A tyrosine on a helix, with a methionine beside it, is the landmark of this site on CheX, a chemotaxis protein from Bacillaceae. The binder is a nanobody, numbered sequentially along its chain rather than by an antibody scheme. All structures and outcomes here are a model's predictions, plausible but untested by experiment.

Target sequence: MTTDAQKRTEAVTYLLNGTLTSIQNVIPMNLNIQKPNDLKQDPIIKFGVLIGITGDIKGKLILSAQSSVFSSIGESMYGMKLEGEMLTSFSGELGNMIAGGISTINDSNDLETNITAPTIMEGNTTIKGYEKAIQLNVEVEDKGEIEVYLLLD

Starting nanobody: QVQLVESGGGSAQPGGSLRLSCAVSGSTIRIKIMGWFRQAPGKQRELVARIHRLFDAANYADSVKGRFTISRDNGWNTVYLQSNSLKPEDSAVYYCNVGAQSYSTGKFEYYWGQGTQVTVSS

Each mutant is made from the working design, the best nanobody so far, and compared with it. Mutations are always in the binder.

Q: In CDR2, binder Leu54 rests against target Tyr78, Ser89, Phe90 and Glu93. What does p.Leu54Ser do?

A: Computed binding goes down sharply, and the model cannot place the nanobody reliably. Small, polar serine probably leaves bare the aromatic surfaces that leucine covers.

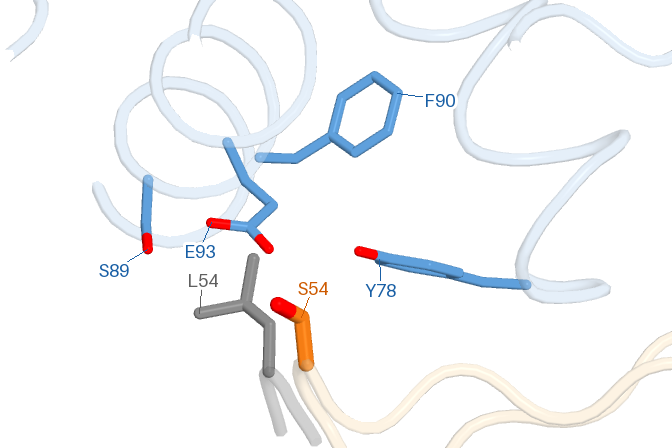
The p.Leu54Ser site beside target Tyr78, Ser89, Phe90 and Glu93, with the old side chain gray, the new one orange and target residues blue. In every panel, a dashed line is a polar contact in that particular model; a bond that most other predictions lack is treated as absent in the text.

Q: How does p.Leu54Tyr fare at the same spot, by target Tyr78 and Phe90?

A: It is far inferior by the score, with no trustworthy binding mode. A rigid ring tipped with a hydroxyl may be too bulky for the space leucine fills.

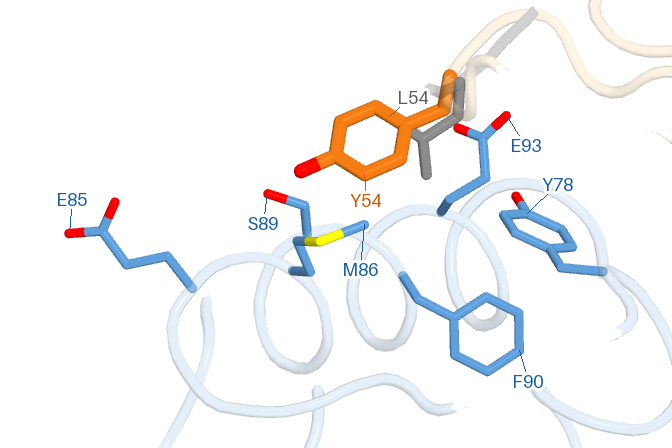
Superimposed binders show p.Leu54Tyr near target Tyr78, Met86, Phe90 and Glu93.

Q: Binder Phe108, in CDR3, lies against target Met97. What follows from p.Phe108Gly?

A: Computed binding drops steeply, and the docking becomes uncertain. Glycine removes a nonpolar partner for the methionine and may also loosen the loop.

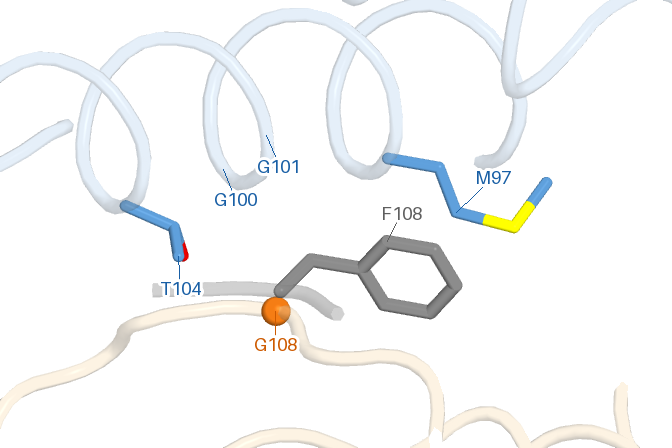
Superimposed binders show p.Phe108Gly by target Met97, Gly100 and Thr104.

Q: Binder Ala57, in CDR2, has no consistent contact with the target. What is the effect of p.Ala57Leu?

A: The score is about level, so the working design stays. The leucine reaches target Met80, and binder Lys107 gains a salt bridge to target Asp107, but binder Leu54 loses touch with target Tyr78 and Ser89. Gains and losses seem to cancel.

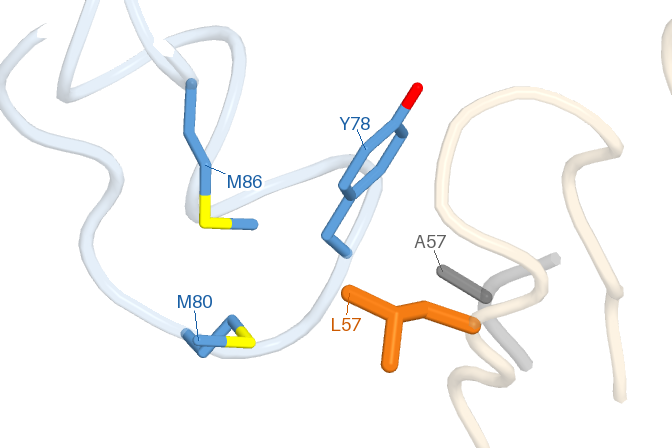
The p.Ala57Leu site with target Tyr78, Met80 and Met86.

Q: Binder Lys32, in CDR1, forms a salt bridge with target Glu93, while binder Phe55, in CDR2, nestles against target Tyr78, Leu82, Met86 and Ser89. What happens with p.Lys32Thr plus p.Phe55Leu?

A: The mutant is much inferior by the score. The nanobody sits differently, with Thr32 grazing target Asn25, Val26 and Pro28, and Leu55 meeting target Met77, Tyr78 and Met97. Losing the charge, the ring or both could explain the move.

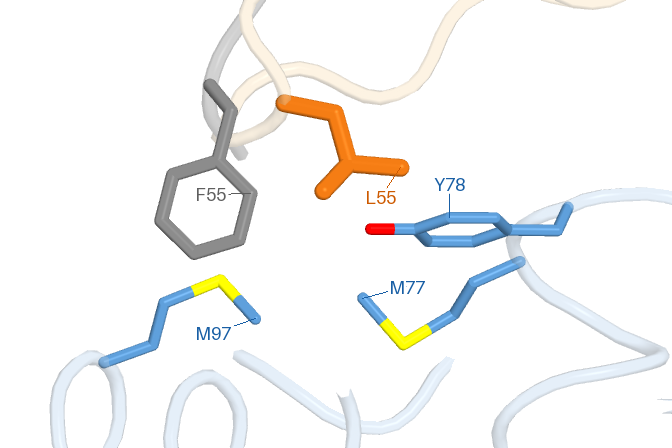
Superimposed binders show p.Phe55Leu with target Met77, Tyr78 and Met97.

Q: What if p.Phe55Ile alone replaces the ring that touches target Tyr78, Leu82, Met86 and Ser89?

A: Computed binding goes far down, and no dependable placement emerges. Isoleucine is still hydrophobic, so this patch seems to need phenylalanine's reach and flat shape as well.

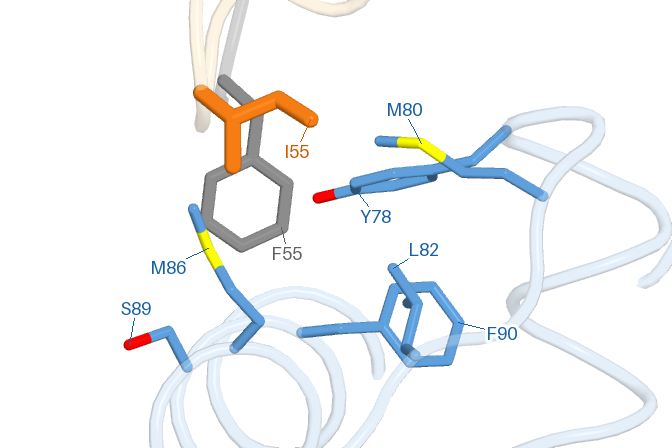
The p.Phe55Ile site among target Tyr78, Leu82, Met86 and Ser89.

Q: Binder Gln101, in CDR3, only brushes target Asn96 and Gly100. How does p.Gln101Leu do together with p.Phe55Tyr, at the ring beside target Leu82 and Met86?

A: By the score the pair is greatly inferior, and the model settles on no convincing complex. Tyrosine may bring a hydroxyl into greasy surroundings, and leucine cannot hydrogen-bond through its side chain, but their effects cannot be separated.

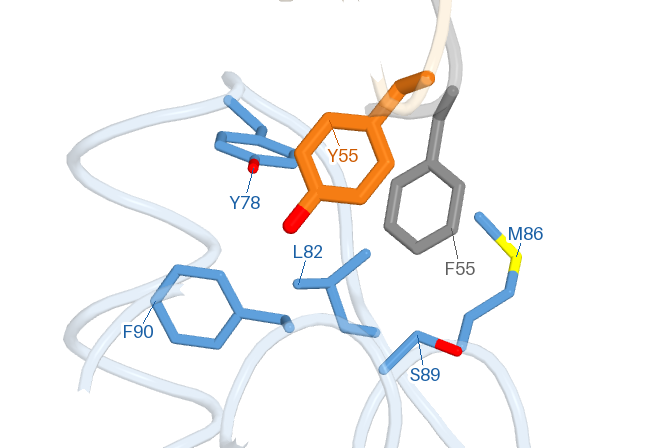
Superimposed binders show p.Phe55Tyr near target Tyr78, Leu82, Met86 and Phe90.

Q: Binder Gly106, in CDR3, makes faint contact with target Gly100. What comes of p.Gly106Tyr combined with p.Phe55Ile, in the patch by target Tyr78 and Met86?

A: There is a large fall in computed binding, with the nanobody's position left in doubt. Since p.Phe55Ile does this alone, the mutant shows only that the tyrosine does not rescue it.

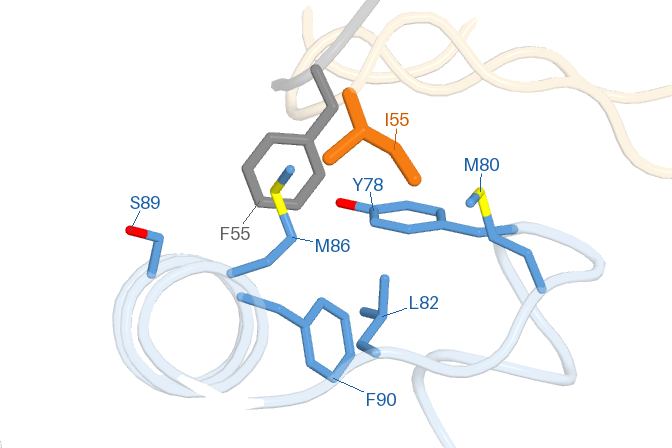
The p.Phe55Ile site with target Tyr78, Met80, Leu82 and Met86.

Q: Binder Gly106 skims target Gly100, and nearby binder Glu109 has no lasting target contact. What do p.Gly106Arg and p.Glu109Tyr do together?

A: Computed binding goes up, and both mutations enter the working design. Arg106 hydrogen-bonds to target Asn96 and lies along target Ile115, Thr116 and Ala117, while Tyr109 leans on target Thr104. Elsewhere, binder Ala57 meets target Tyr78 and binder Lys107 pairs with target Asp107, though binder Leu54 leaves target Ser89.

Arginine's long stem and polar tip suit a mixed surface, and tyrosine can cover threonine's methyl group. The broader CDR3 footprint probably helps, but neither mutation can be credited alone.

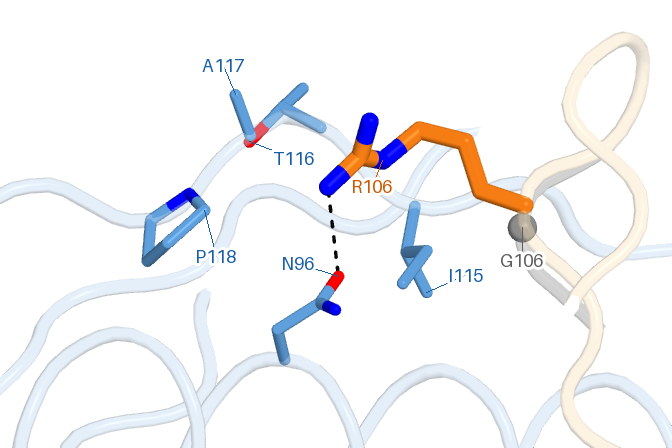
The p.Gly106Arg site with target Asn96, Ile115, Thr116 and Ala117.

Q: In the current working design, binder His52 of CDR2 touches target Met77 and Tyr78 and hydrogen-bonds to the Met77 backbone. How does p.His52Phe compare?

A: It is superior by the score and is carried forward. Phe52 keeps both neighbors but cannot make the hydrogen bond. Binder Asn59 now bonds to that backbone, and binder Leu54 picks up target Ser89 and Phe90, while binder Lys107 loses contact with target Thr104. A nonpolar ring likely suits methionine and tyrosine better, with the asparagine taking over the polar role.

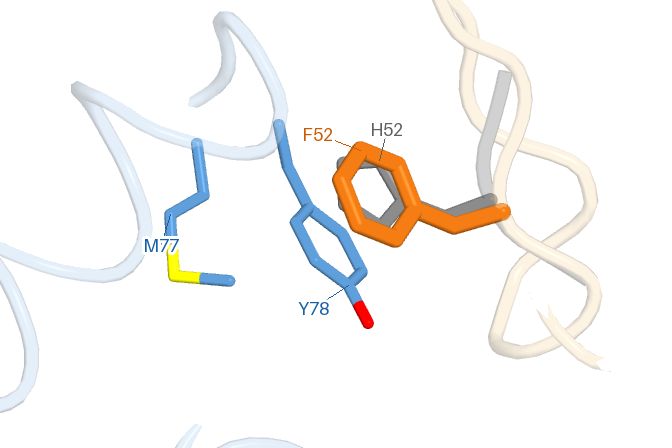
The p.His52Phe site against target Met77 and Tyr78.

Q: Binder Asn59 hydrogen-bonds to the backbone of target Ser76 and Met77 and sits against target Met77 and Tyr78. What does p.Asn59Gly do?

A: Computed binding goes down a long way. The nanobody adopts another orientation, with Gly59 only just reaching target Met80 and Met86. The asparagine's hydrogen bonds probably help hold CDR2 in register.

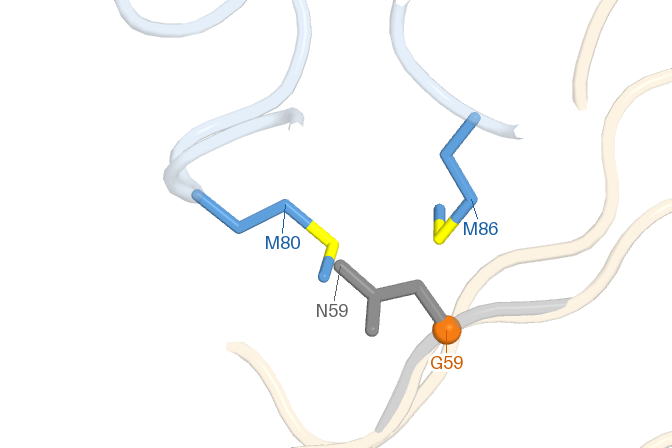
Superimposed binders show p.Asn59Gly near target Met80 and Met86.

Q: Binder Phe108 now covers target Met97 and Gly100, and its backbone hydrogen-bonds to target Thr104 and the Gly100 backbone. What is the result of p.Phe108Glu?

A: The mutant is inferior by the score. Glu108 keeps these contacts but brings a negative charge close to target Glu93. Repulsion and a poorer match to the methionine are likely costs.

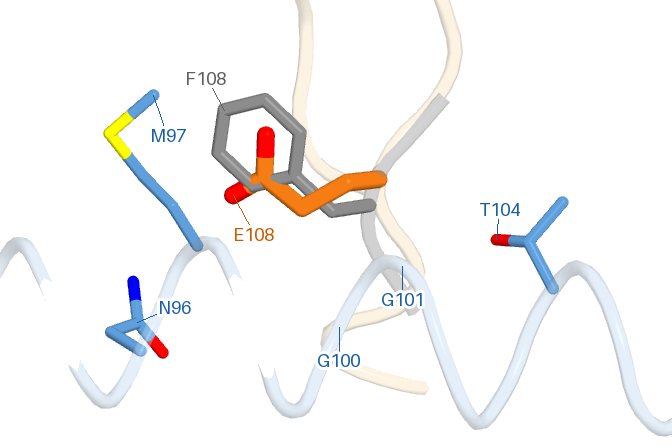
The p.Phe108Glu site with target Asn96, Met97, Gly100 and Thr104.

Q: What happens when p.Lys32Asp changes the binder's side of the salt bridge with target Glu93?

A: Down goes computed binding. Asp32 puts one acid near another, and binder Leu54 loses contact with target Phe90. Turning attraction into repulsion is the probable cause.

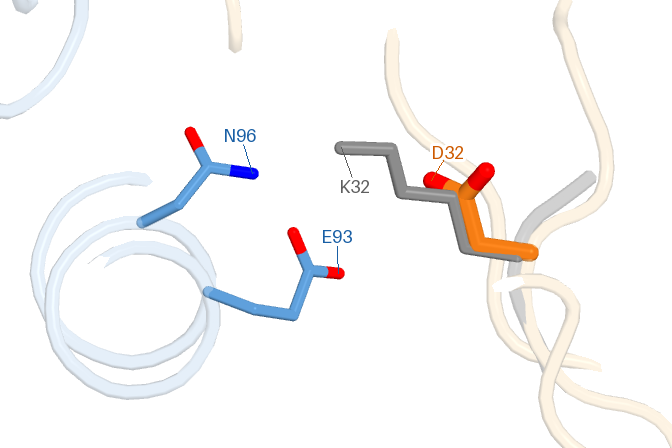
The p.Lys32Asp site near target Glu93 and Asn96.

Q: Binder Asn59 bonds to the backbone of target Ser76 and Met77, and binder Phe108 covers target Met97 and Gly100. How do p.Asn59Val and p.Phe108Asn fare as a pair?

A: They are inferior by a wide margin on the score. Val59 retains only its contact with target Tyr78. Asn108 keeps the main-chain hydrogen bonds and the touch on target Gly100, but trades packing against target Met97 for hydrogen bonds to the backbone of target Asn96 and Met97. These apparently fail to repay the losses, though each mutation's share is unknown.

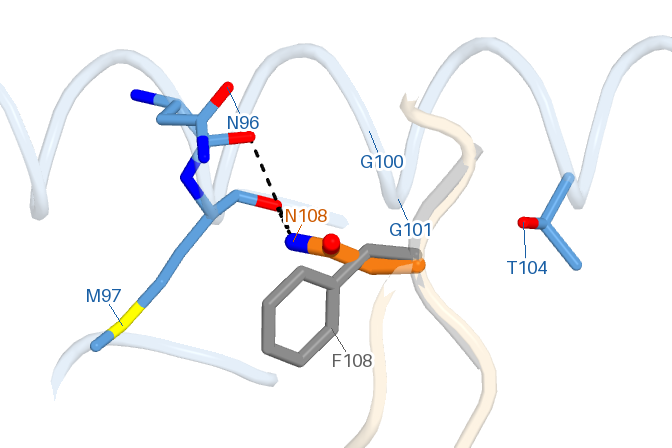
The p.Phe108Asn site with target Asn96, Met97, Gly100 and Thr104.

Q: Binder Lys32 pairs with target Glu93, and binder Phe55 lies among target Tyr78, Leu82, Met86 and Ser89. What do p.Lys32Ser and p.Phe55Asp bring?

A: Computed binding goes down heavily, and the model finds no credible docking. Serine cannot form the salt bridge, and aspartate would put a charge in a largely nonpolar patch. Either or both may be responsible.

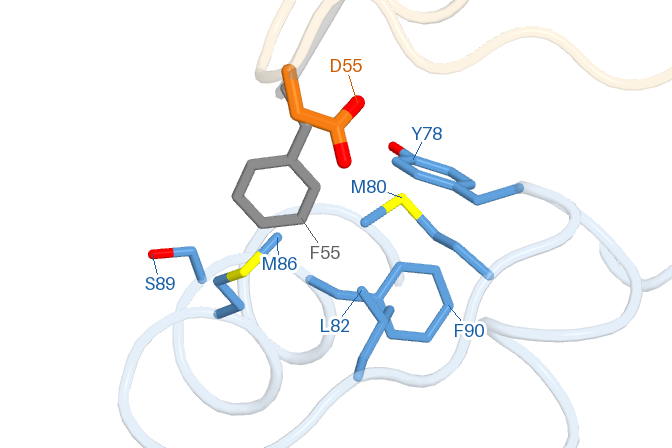
Superimposed binders show p.Phe55Asp near target Tyr78, Leu82, Met86 and Phe90.

Q: Binder Leu54 contacts target Tyr78, Ser89, Phe90 and Glu93, and binder Phe108 contacts target Met97 and Gly100. What about p.Leu54Ile with p.Phe108Met?

A: The score marks this mutant as inferior. Met108 preserves the ring's contacts and the backbone hydrogen bonds, whereas Ile54 misses target Phe90. That gap may matter, but this pair alone cannot assign the loss.

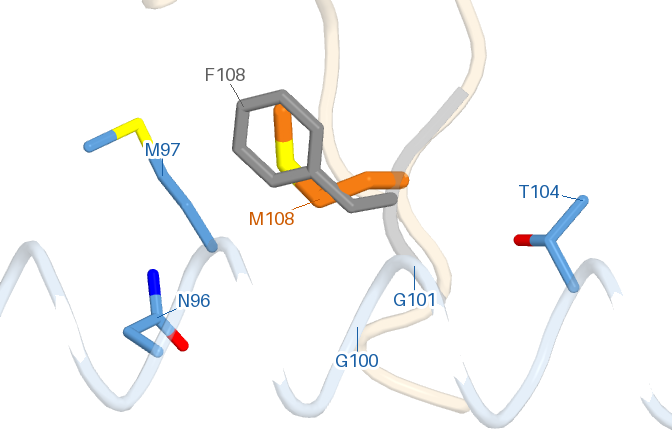
The p.Phe108Met site with target Met97, Gly100 and Thr104.

Q: How does p.Leu54Phe perform in leucine's place by target Tyr78, Ser89, Phe90 and Glu93?

A: It is far inferior by the score. Phe54 touches the same residues, but binder Phe55 loses target Ser89, and binder Asn59 loses both its contact with target Tyr78 and its hydrogen bond to the target Met77 backbone. The ring seems to push its neighbors out of place, consistent with the result for tyrosine.

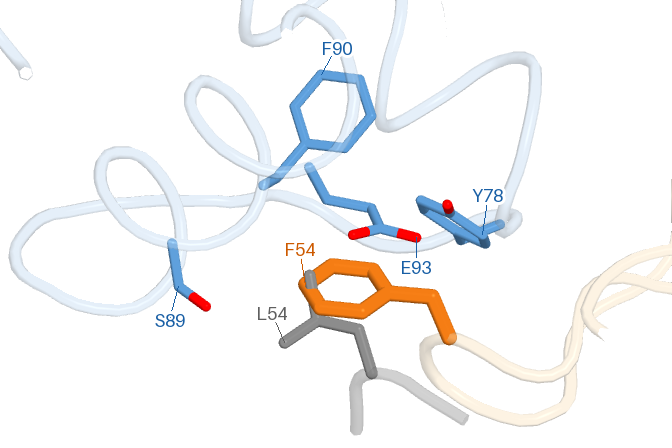
The p.Leu54Phe site among target Tyr78, Ser89, Phe90 and Glu93.

Q: And p.Leu54Ile by itself, where leucine meets those same target residues?

A: Computed binding goes down. Ile54 keeps target Tyr78, Ser89 and Glu93 but again misses Phe90, probably because it branches closer to the backbone. This mutation could account for the decline in the pair with p.Phe108Met, so methionine there is not shown to be harmful.

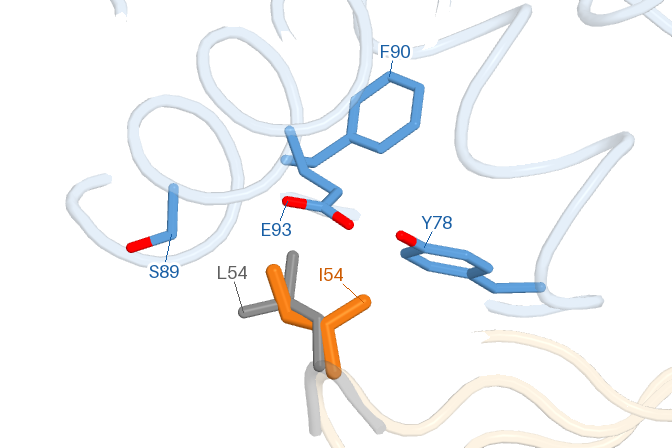
The p.Leu54Ile site with target Tyr78, Ser89, Phe90 and Glu93.

The best design overall carries p.His52Phe, p.Gly106Arg and p.Glu109Tyr. It is far superior to the start by the score, and its interface is predicted with confidence.

Final nanobody: QVQLVESGGGSAQPGGSLRLSCAVSGSTIRIKIMGWFRQAPGKQRELVARIFRLFDAANYADSVKGRFTISRDNGWNTVYLQSNSLKPEDSAVYYCNVGAQSYSTRKFYYYWGQGTQVTVSS

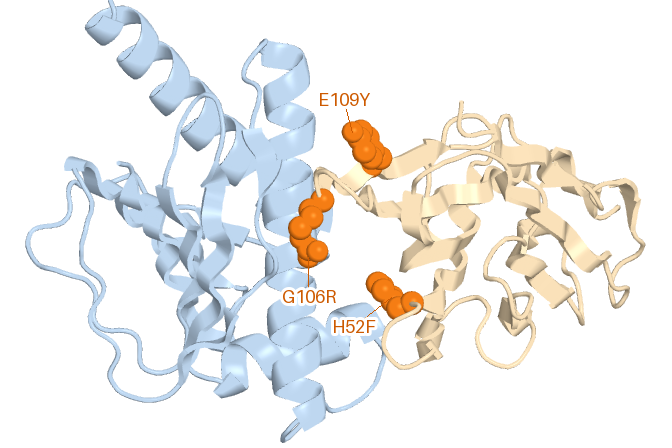
The whole final complex, with the target pale blue, the binder pale orange and the side chains that differ from the start as orange spheres.

Around target Met77, Tyr78, Leu82, Met86 and Phe90, the predictions favor closely fitted nonpolar side chains from CDR2: phenylalanine at binder positions 52 and 55, and leucine at 54. They also favor polar anchors beside this core, with binder Asn59 bonding to the backbone of target Ser76 and Met77, and a positive binder Lys32 facing target Glu93.

In CDR3, they favor a large hydrophobic residue at binder position 108, best supported as phenylalanine, over target Met97 and Gly100. Binder Arg106 and Tyr109, tested only together, extend the interface to target Asn96, Thr104 and the stretch from Ile115 to Ala117. Binder Lys107 adds a salt bridge to target Asp107, although no mutant tests that position.

The predictions argue against acidic side chains near target Glu93, glycine at binder positions 59 and 108, and isoleucine at 55. At binder position 54, they disfavor a small polar residue, an aromatic ring and even leucine's isomer, which suggests that shape counts here as much as hydrophobicity.